# A nanobody against an actinomycete peptidase-domain protein

The target was an Actinomycetes protein containing a peptidase S24/S26A/S26B/S26C domain, and our sequence may cover just one domain of it.

Target sequence: MSLPFGIAVVRGTSMEPTYVEGDRLVVRYTQRVRQGRPHVVHLPDGPDGPRPVAVKRITRRDGGGWWLSSDNPDGTDSRQFGPVGPQAVLGVVLFRLPRHGRISHP

Its site combined hydrophobic strand residues, including F5, I7, V9, Y29, V53 and F95, with the arginines R24 and R28 and a loop running from L97 to G101.

Starting nanobody: QVQLQESGGGLVQAGGSLRLSCAASGQTDSIDLMGWFRQAPGKEREFVALINSSDGRTYYADSVQGRFTISRDNAETTVYLQMNSLKPEDTAVYYCAAHDILQYLLELSNFYWGQGTQVTVSS

Computed backbone of the complex, before any changes:
């Protein structure tokens, strides 16, 4: 019954220069990881409580989890909070909807 | 609530053409994207084409670029997929998809889906 595609809207700067604030991404909602590609992930809770859903690149398996990387070096990623478990993966980015009508490959 | 109904699928020889239609009904005023995904046996559903309701911009998967054309009717409640130069690898169930602009108020959203129409391309 569930047909798991949707749109994620980029907030913030953590995936610059790949994505900028307001970019629309077509997403497949799945826990199946495609290494090297951007994913929609639920970040670990911070000291001040739950963190939001974010877009991060999954670069490698790390122990029993996955290593998250912000394309912006100033972004928060697994350098700060370590790898995430499989339950944190919400989906894989298929492509960005460019304003010029051409598909942008992640 | 949006309902999507596909039509136009069938069996066609390689190199042939088909035209799919998708009619949207219900609360269609805020639909901002419509288009097509497809699912071949044993494979995951994949993107084919989208059209933006507000500015008419079109988006295509690389595998169909130059062969498929997505378009809309004057009332903007029906979209079409003209499929030319069909190949056996285009064989799939084709699903109409629609997205509501109001869902951008959520961080994540979902498409509405039709029930699908079968396209079979024989060699």

Residues are numbered sequentially, without an antibody scheme. Every structure and outcome here was computed, and none was measured.

At the start, the binder's CDR3 lay along the target's F5–I7 strand, making backbone hydrogen bonds through S109 and F111. The binder's framework residues F37, R45 and W113 surrounded target F5, its E44 paired with target arginines, and its CDR2 reached the loop. Each variant was built on and compared with the baseline, the leading design at that point.

## 1. E107Y+L108Y

The model said E107Y+L108Y weakened the interface. In CDR3, E107 had only skirted the target, while L108 had nestled among target A8, Y29, V40 and V53. Two aromatic rings may have crowded that space, but the variant could not be placed reliably, so its contacts were unknown.

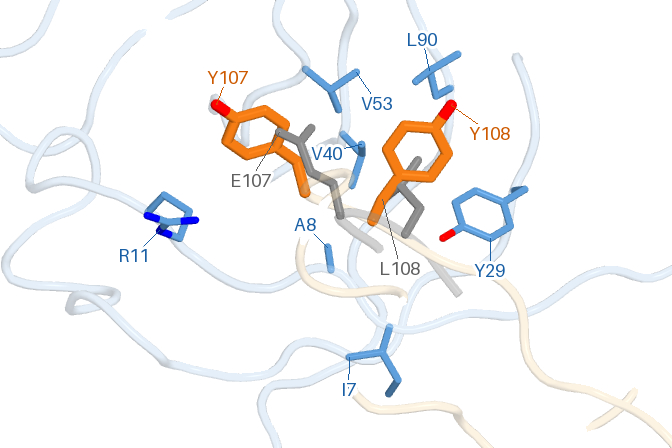
E107Y+L108Y near target A8, Y29, V40 and V53, with old side chains gray, new ones orange and target residues blue. Only one of the repeated predictions is pictured each time, with dashes for its possible hydrogen bonds; only those that persist from model to model count as bonds in the text.

## 2. H99Y

When it came to H99Y, predicted binding got worse. This CDR3 histidine had rested against target I7. Tyrosine can also cover an aliphatic side chain, and with no trustworthy structure for the variant, the contacts left the loss unexplained. We kept the starting design.

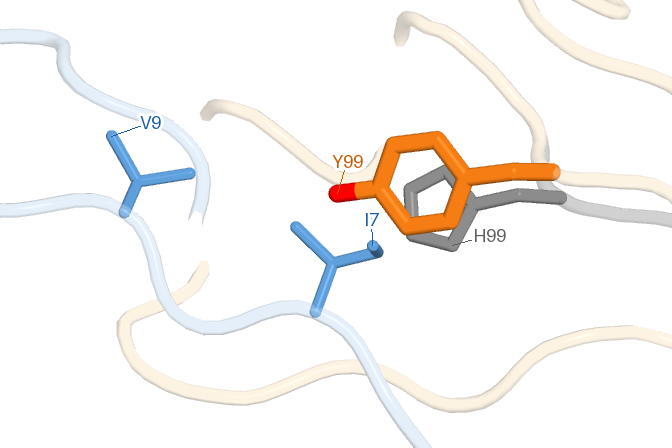
H99Y beside target I7 and V9.

## 3. N110G+F111M

Given N110G+F111M, the binder was expected to bind less well. In CDR3, N110 had been peripheral, but F111 had covered target F5, G6 and I7. No dependable pose emerged. Glycine might have loosened the backbone, or methionine might have been a poor stand-in for a flat ring.

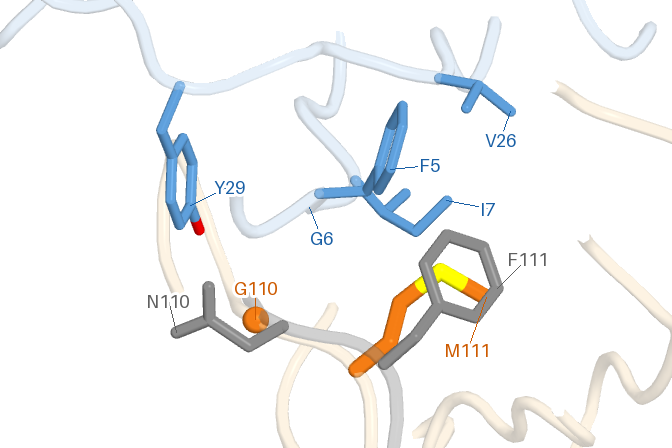
N110G+F111M near target F5, G6, I7 and Y29.

## 4. F111Y

Per the model, F111Y probably lowered affinity sharply, and the binding geometry became uncertain. The only addition was a hydroxyl on the ring lying over target F5, G6 and I7. A buried hydroxyl needs both room and a hydrogen-bond partner, and this nonpolar patch may have offered neither.

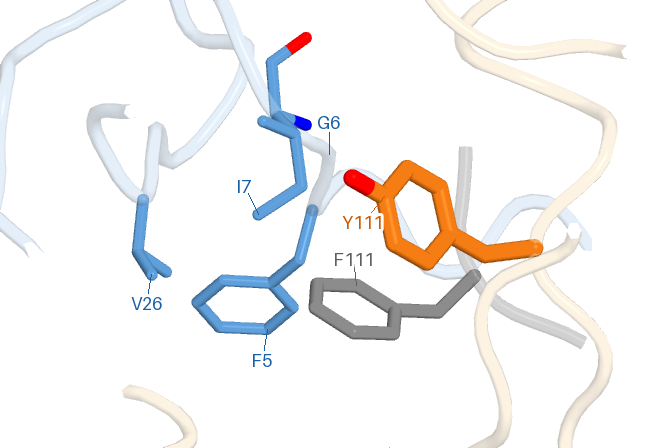
F111Y laid onto the earlier design's pose, with target F5, G6, I7 and V26.

## 5. L50Y+T58V

In the L50Y+T58V variant, predicted recognition was far poorer than in the baseline. These CDR2 residues had only grazed the target, L50 at L97 and T58 at G101. Such light contacts did not explain so large a loss, and the variant gave no reliable complex to inspect.

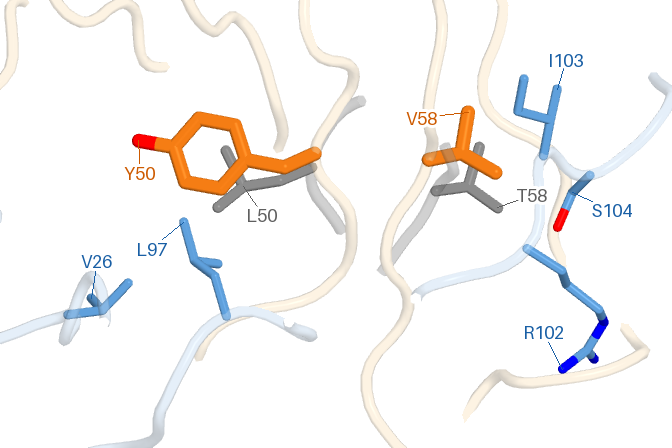
L50Y+T58V near target V26, L97 and R102.

## 6. D32L+L108K

The model said D32L+L108K greatly weakened the interface, and it could not settle on a pose. D32L removed a CDR1 negative charge close to target R24. L108K put a positive charge where leucine had met target A8, Y29, V40 and V53. Either mismatch could have been costly.

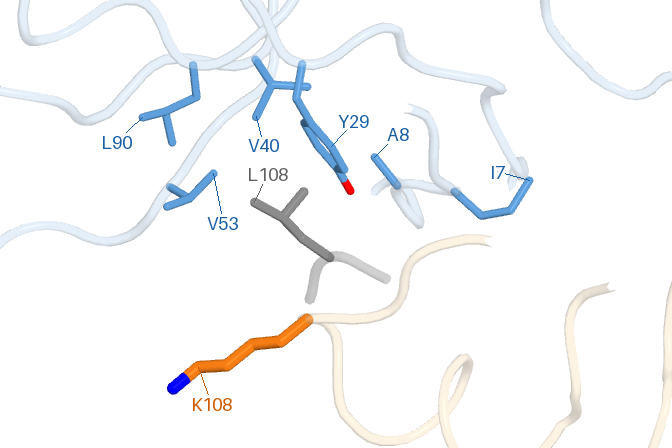
L108K laid onto the earlier design's pose, with target A8, Y29, V40 and V53.

## 7. Y104D

With Y104D, predicted binding got better. The CDR3 tyrosine had leaned on target I7, V9 and R24 and hydrogen-bonded to R24. Aspartate kept the V9 contact, formed a salt bridge with R24 and added a backbone hydrogen bond to target R11.

Elsewhere, binder D32 also paired with R24 and binder L33 reached target L97, although binder E44 lost its bridge to target R34. Charge pairing around R24 apparently outweighed the lost ring. Y104D entered the baseline.

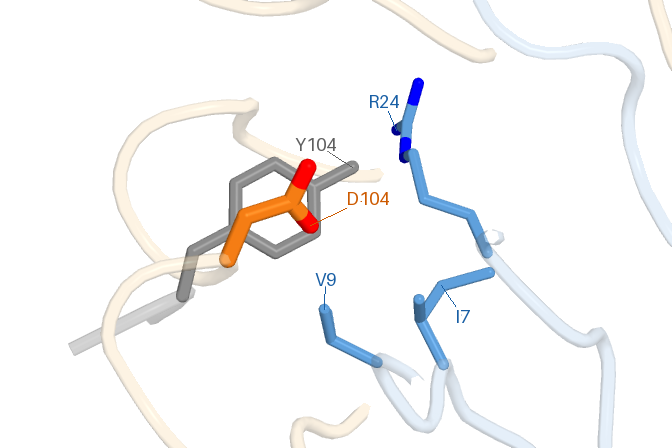
Y104D beside target I7, V9 and R24.

## 8. D32Y+H99V

Given D32Y+H99V, the binder was expected to bind far less well. Both original residues now engaged target R24, D32 through a salt bridge and H99 through a hydrogen bond. Tyrosine lacks the charge and valine the polar atoms, which suggested a cause, though no credible pose was available to check.

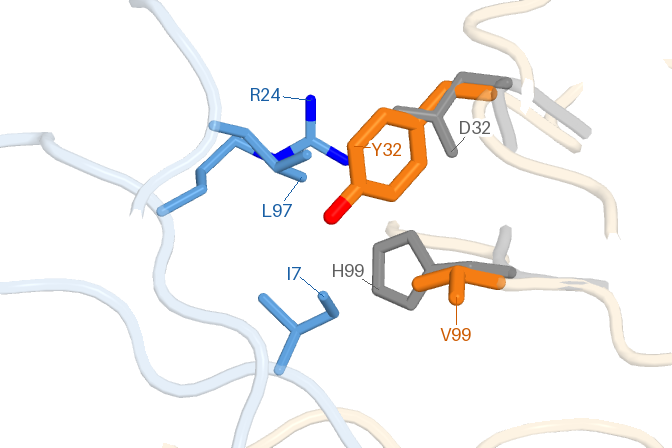
D32Y+H99V laid onto the earlier design's pose, with target I7, R24 and L97.

## 9. L33M+L108V

Per the model, L33M+L108V probably lowered affinity. In CDR1, methionine kept leucine's contact with target L97 but lost target I7. In CDR3, the shorter valine still touched target A8 and Y29 but no longer V40 or V53. Both mutations thinned the hydrophobic contact, so either could have contributed.

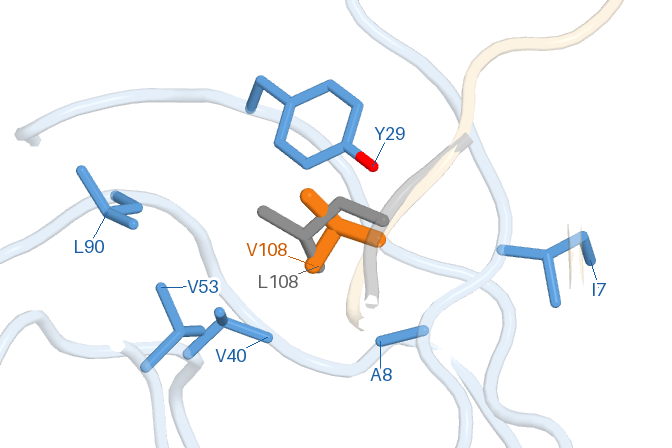
L108V among target A8, Y29, V40 and V53.

## 10. R57K+Y59F

In the R57K+Y59F variant, predicted recognition was poorer than in the baseline. CDR2 position 57 stayed marginal, brushing target G101 instead of P98, while phenylalanine kept tyrosine's contacts with target F95, L97 and P98. These small differences did not account for the decline.

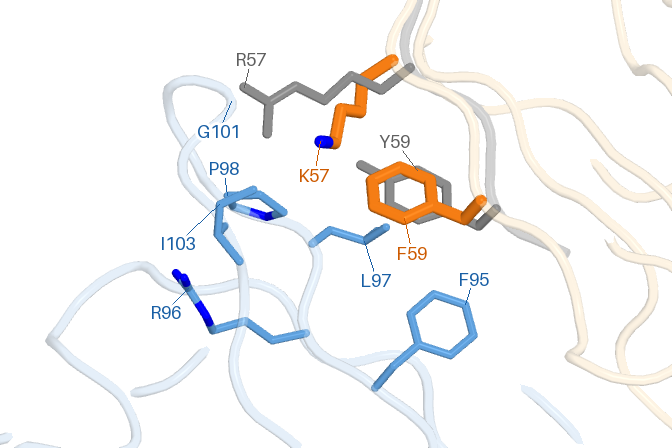
R57K+Y59F near target F95, L97, P98 and G101.

## 11. Y59K+H99Y

The model said Y59K+H99Y strengthened the interface. Lysine retained only target F95 of the three residues Y59 had covered. Y99 stayed against target I7 but lacked histidine's hydrogen bond to target R24. Binder L108 also lost target A8 and V40, and binder S109 lost a backbone bond to I7.

These losses did not explain a gain. H99Y alone had fared worse in variant 2, so the difference could have come from Y59K, from the D104 background, or from the combination. Both mutations joined the baseline.

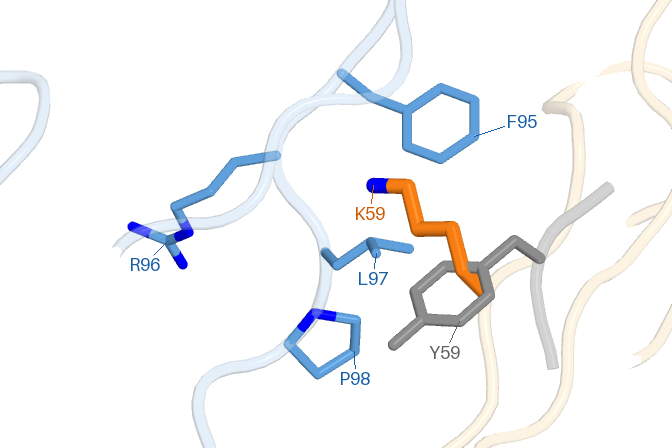
Y59K near target F95, L97 and P98.

## 12. L105R

When it came to L105R, predicted binding got much worse. Neither side chain at this CDR3 position made a lasting target contact. Yet neighboring D104 lost target V9 and its salt bridge to R24, and binder S109 traded one hydrogen bond to target I7 for another. Arginine may have reshaped the loop or competed for the aspartate, acting on the interface indirectly.

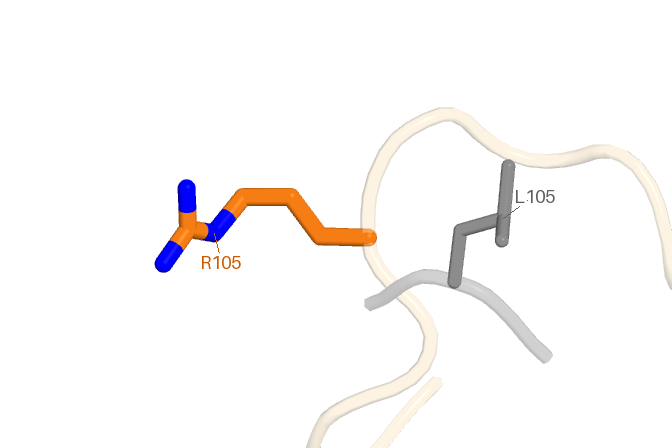
L105R, with no target residue close enough to be drawn.

## 13. Y99S+S109P

Given Y99S+S109P, the binder was expected to bind much less well, and its placement was unresolved. Serine removed the ring that had met target I7. S109 had hydrogen-bonded to target I7 and Y29, and proline, having neither a hydroxyl nor a backbone NH, probably fitted that arrangement badly. The two effects could not be separated.

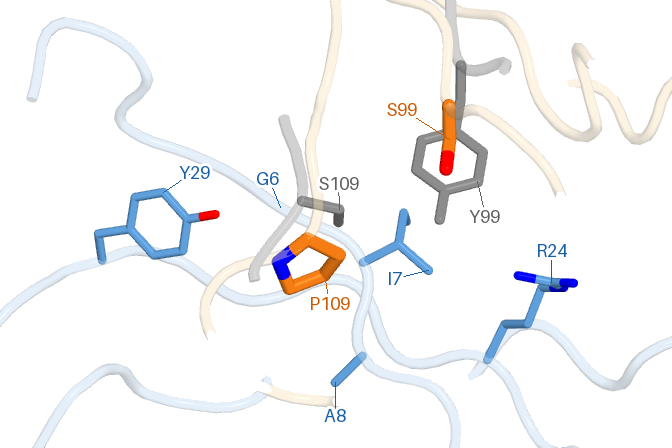
Y99S+S109P near target G6, I7, R24 and Y29.

## 14. D104W+L108W

Per the model, D104W+L108W probably lowered affinity a great deal. One tryptophan removed the charge paired with target R24, and the other replaced a leucine now lying against target Y29 and L90. Lost charge and excess bulk were both plausible causes, but no firm pose was obtained.

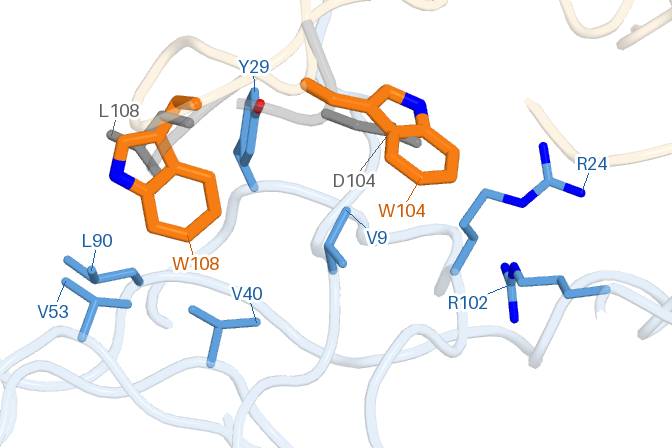
D104W+L108W near target V9, R24, Y29 and L90.

## 15. D55N+D104S

In the D55N+D104S variant, predicted recognition was far poorer than in the baseline. CDR2 position 55 remained at the fringe of target H100. S104, however, lost the salt bridge to target R24 and only skimmed target V9 and R11.

New contacts from binder R57 to target G101, and from binder L108 to target A8 and V40, did not compensate. The lost bridge was the likelier cause, although D55N also removed a negative charge.

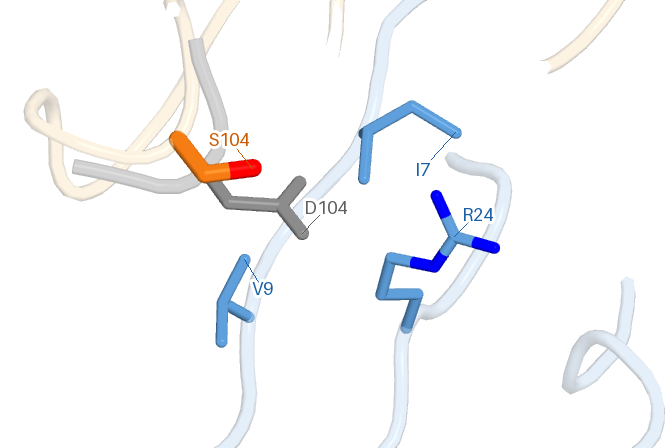
D104S beside target I7, V9 and R24.

## 16. S109Y+F111W

The model said S109Y+F111W severely weakened the interface, leaving no convincing pose. Both mutations enlarged CDR3 residues pressed against the target's F5–I7 strand, where S109 had supplied hydrogen bonds and F111 a nonpolar face. Larger rings may have held the two chains apart.

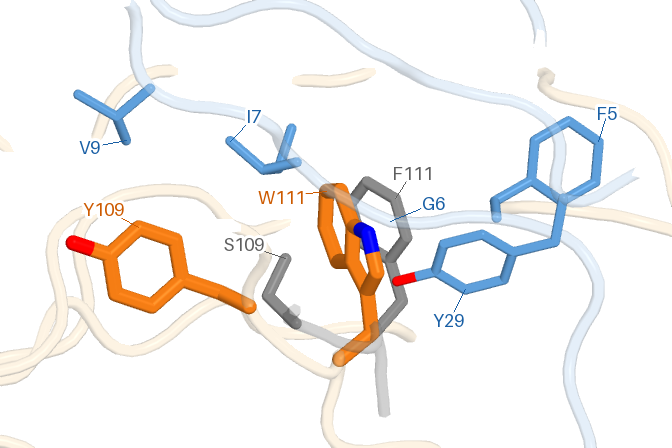
S109Y+F111W along target F5, G6, I7 and Y29.

## 17. L50F+D55T

With L50F+D55T, predicted binding got much worse. Binder L50 had lightly touched target V26 and L97, and binder D55 target H100. As in variant 5, an aromatic at position 50 came with an uncertain pose, hinting at limited room, but each time a second mutation clouded the interpretation.

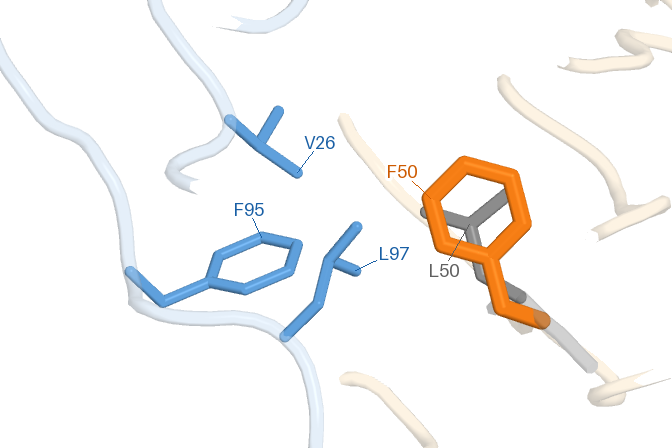
L50F near target V26, F95 and L97.

## 18. Y99F+E107D

Given Y99F+E107D, the binder was expected to bind far more weakly. Y99 had contacted target I7, and E107 target V53. Removing a hydroxyl and shortening an acid by one carbon are modest changes, and without a reliable structure the size of this loss went unexplained.

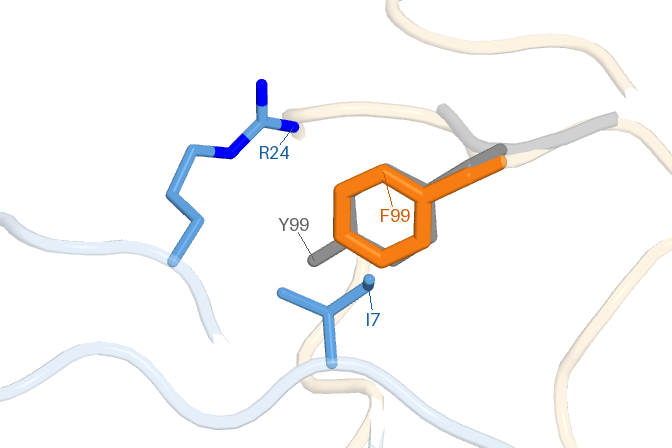
Y99F laid onto the earlier design's pose, with target I7 and R24.

## 19. N52L+N110H

Per the model, N52L+N110H probably boosted affinity. Both asparagines had made only glancing contacts. In CDR2, L52 now settled against target P98, and nearby L50 closed onto target L97. In CDR3, H110 lay against target Y29.

Leucine suits proline's hydrocarbon ring, and histidine offers a flat face to tyrosine, so either could have helped. Both mutations were carried forward.

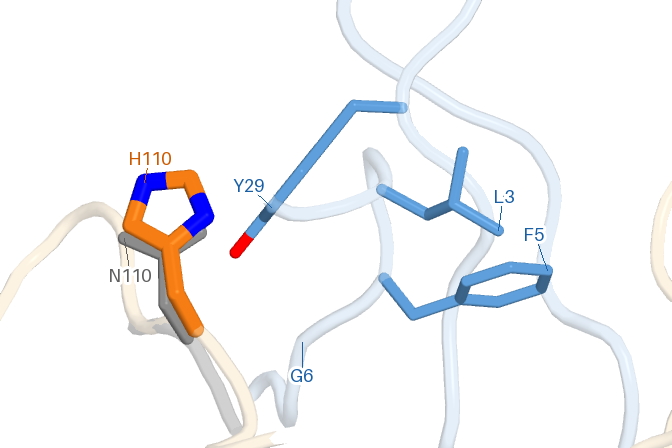
N110H near target L3, F5, G6 and Y29.

## What the target wanted

The best design overall carried N52L+Y59K+H99Y+Y104D+N110H. Its predicted binding was far better than the starting nanobody's, with moderate confidence in the modelled interface.

Final nanobody: QVQLQESGGGLVQAGGSLRLSCAASGQTDSIDLMGWFRQAPGKEREFVALILSSDGRTKYADSVQGRFTISRDNAETTVYLQMNSLKPEDTAVYYCAAYDILQDLLELSHFYWGQGTQVTVSS

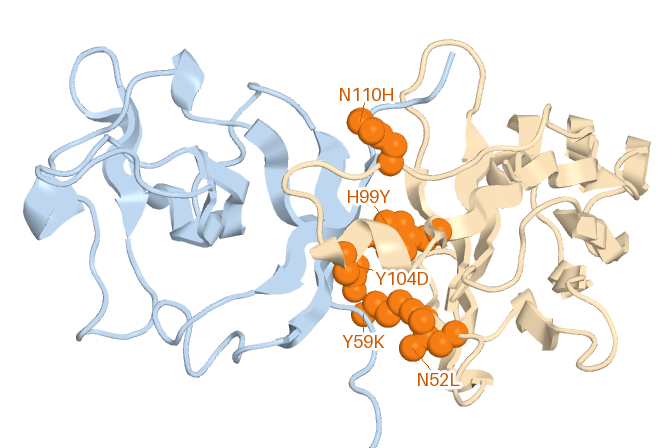
The whole final complex, with the target pale blue, the binder pale orange and side chains that differ from the start as orange spheres.

The predictions favored negative charge facing target R24, supplied by binder D104 and D32. Y104D was the only improvement traceable to a single mutation. Binder E44 similarly paired with target R28 and R32, though it was never varied.

Along the target's F5–I7 strand, they favored binder F111 as a nonpolar ring and S109 as a small hydrogen-bonding residue, with the untested framework residues F37, R45 and W113 around target F5. Near target Y29, every variant replacing binder L108 fared worse, always alongside another mutation.

Around target F95, L97 and P98, the favored design placed nonpolar side chains at binder L33, F47, L50 and L52. Support for binder L52 and H110 applied only to the pair, as did that for K59 and Y99.

The predictions argued most directly against a hydroxyl on binder F111 and an arginine at binder position 105. More tentatively, they disfavored aromatics at binder positions 50 and 108, proline or bulk at 109, and removing either acid that faced target R24.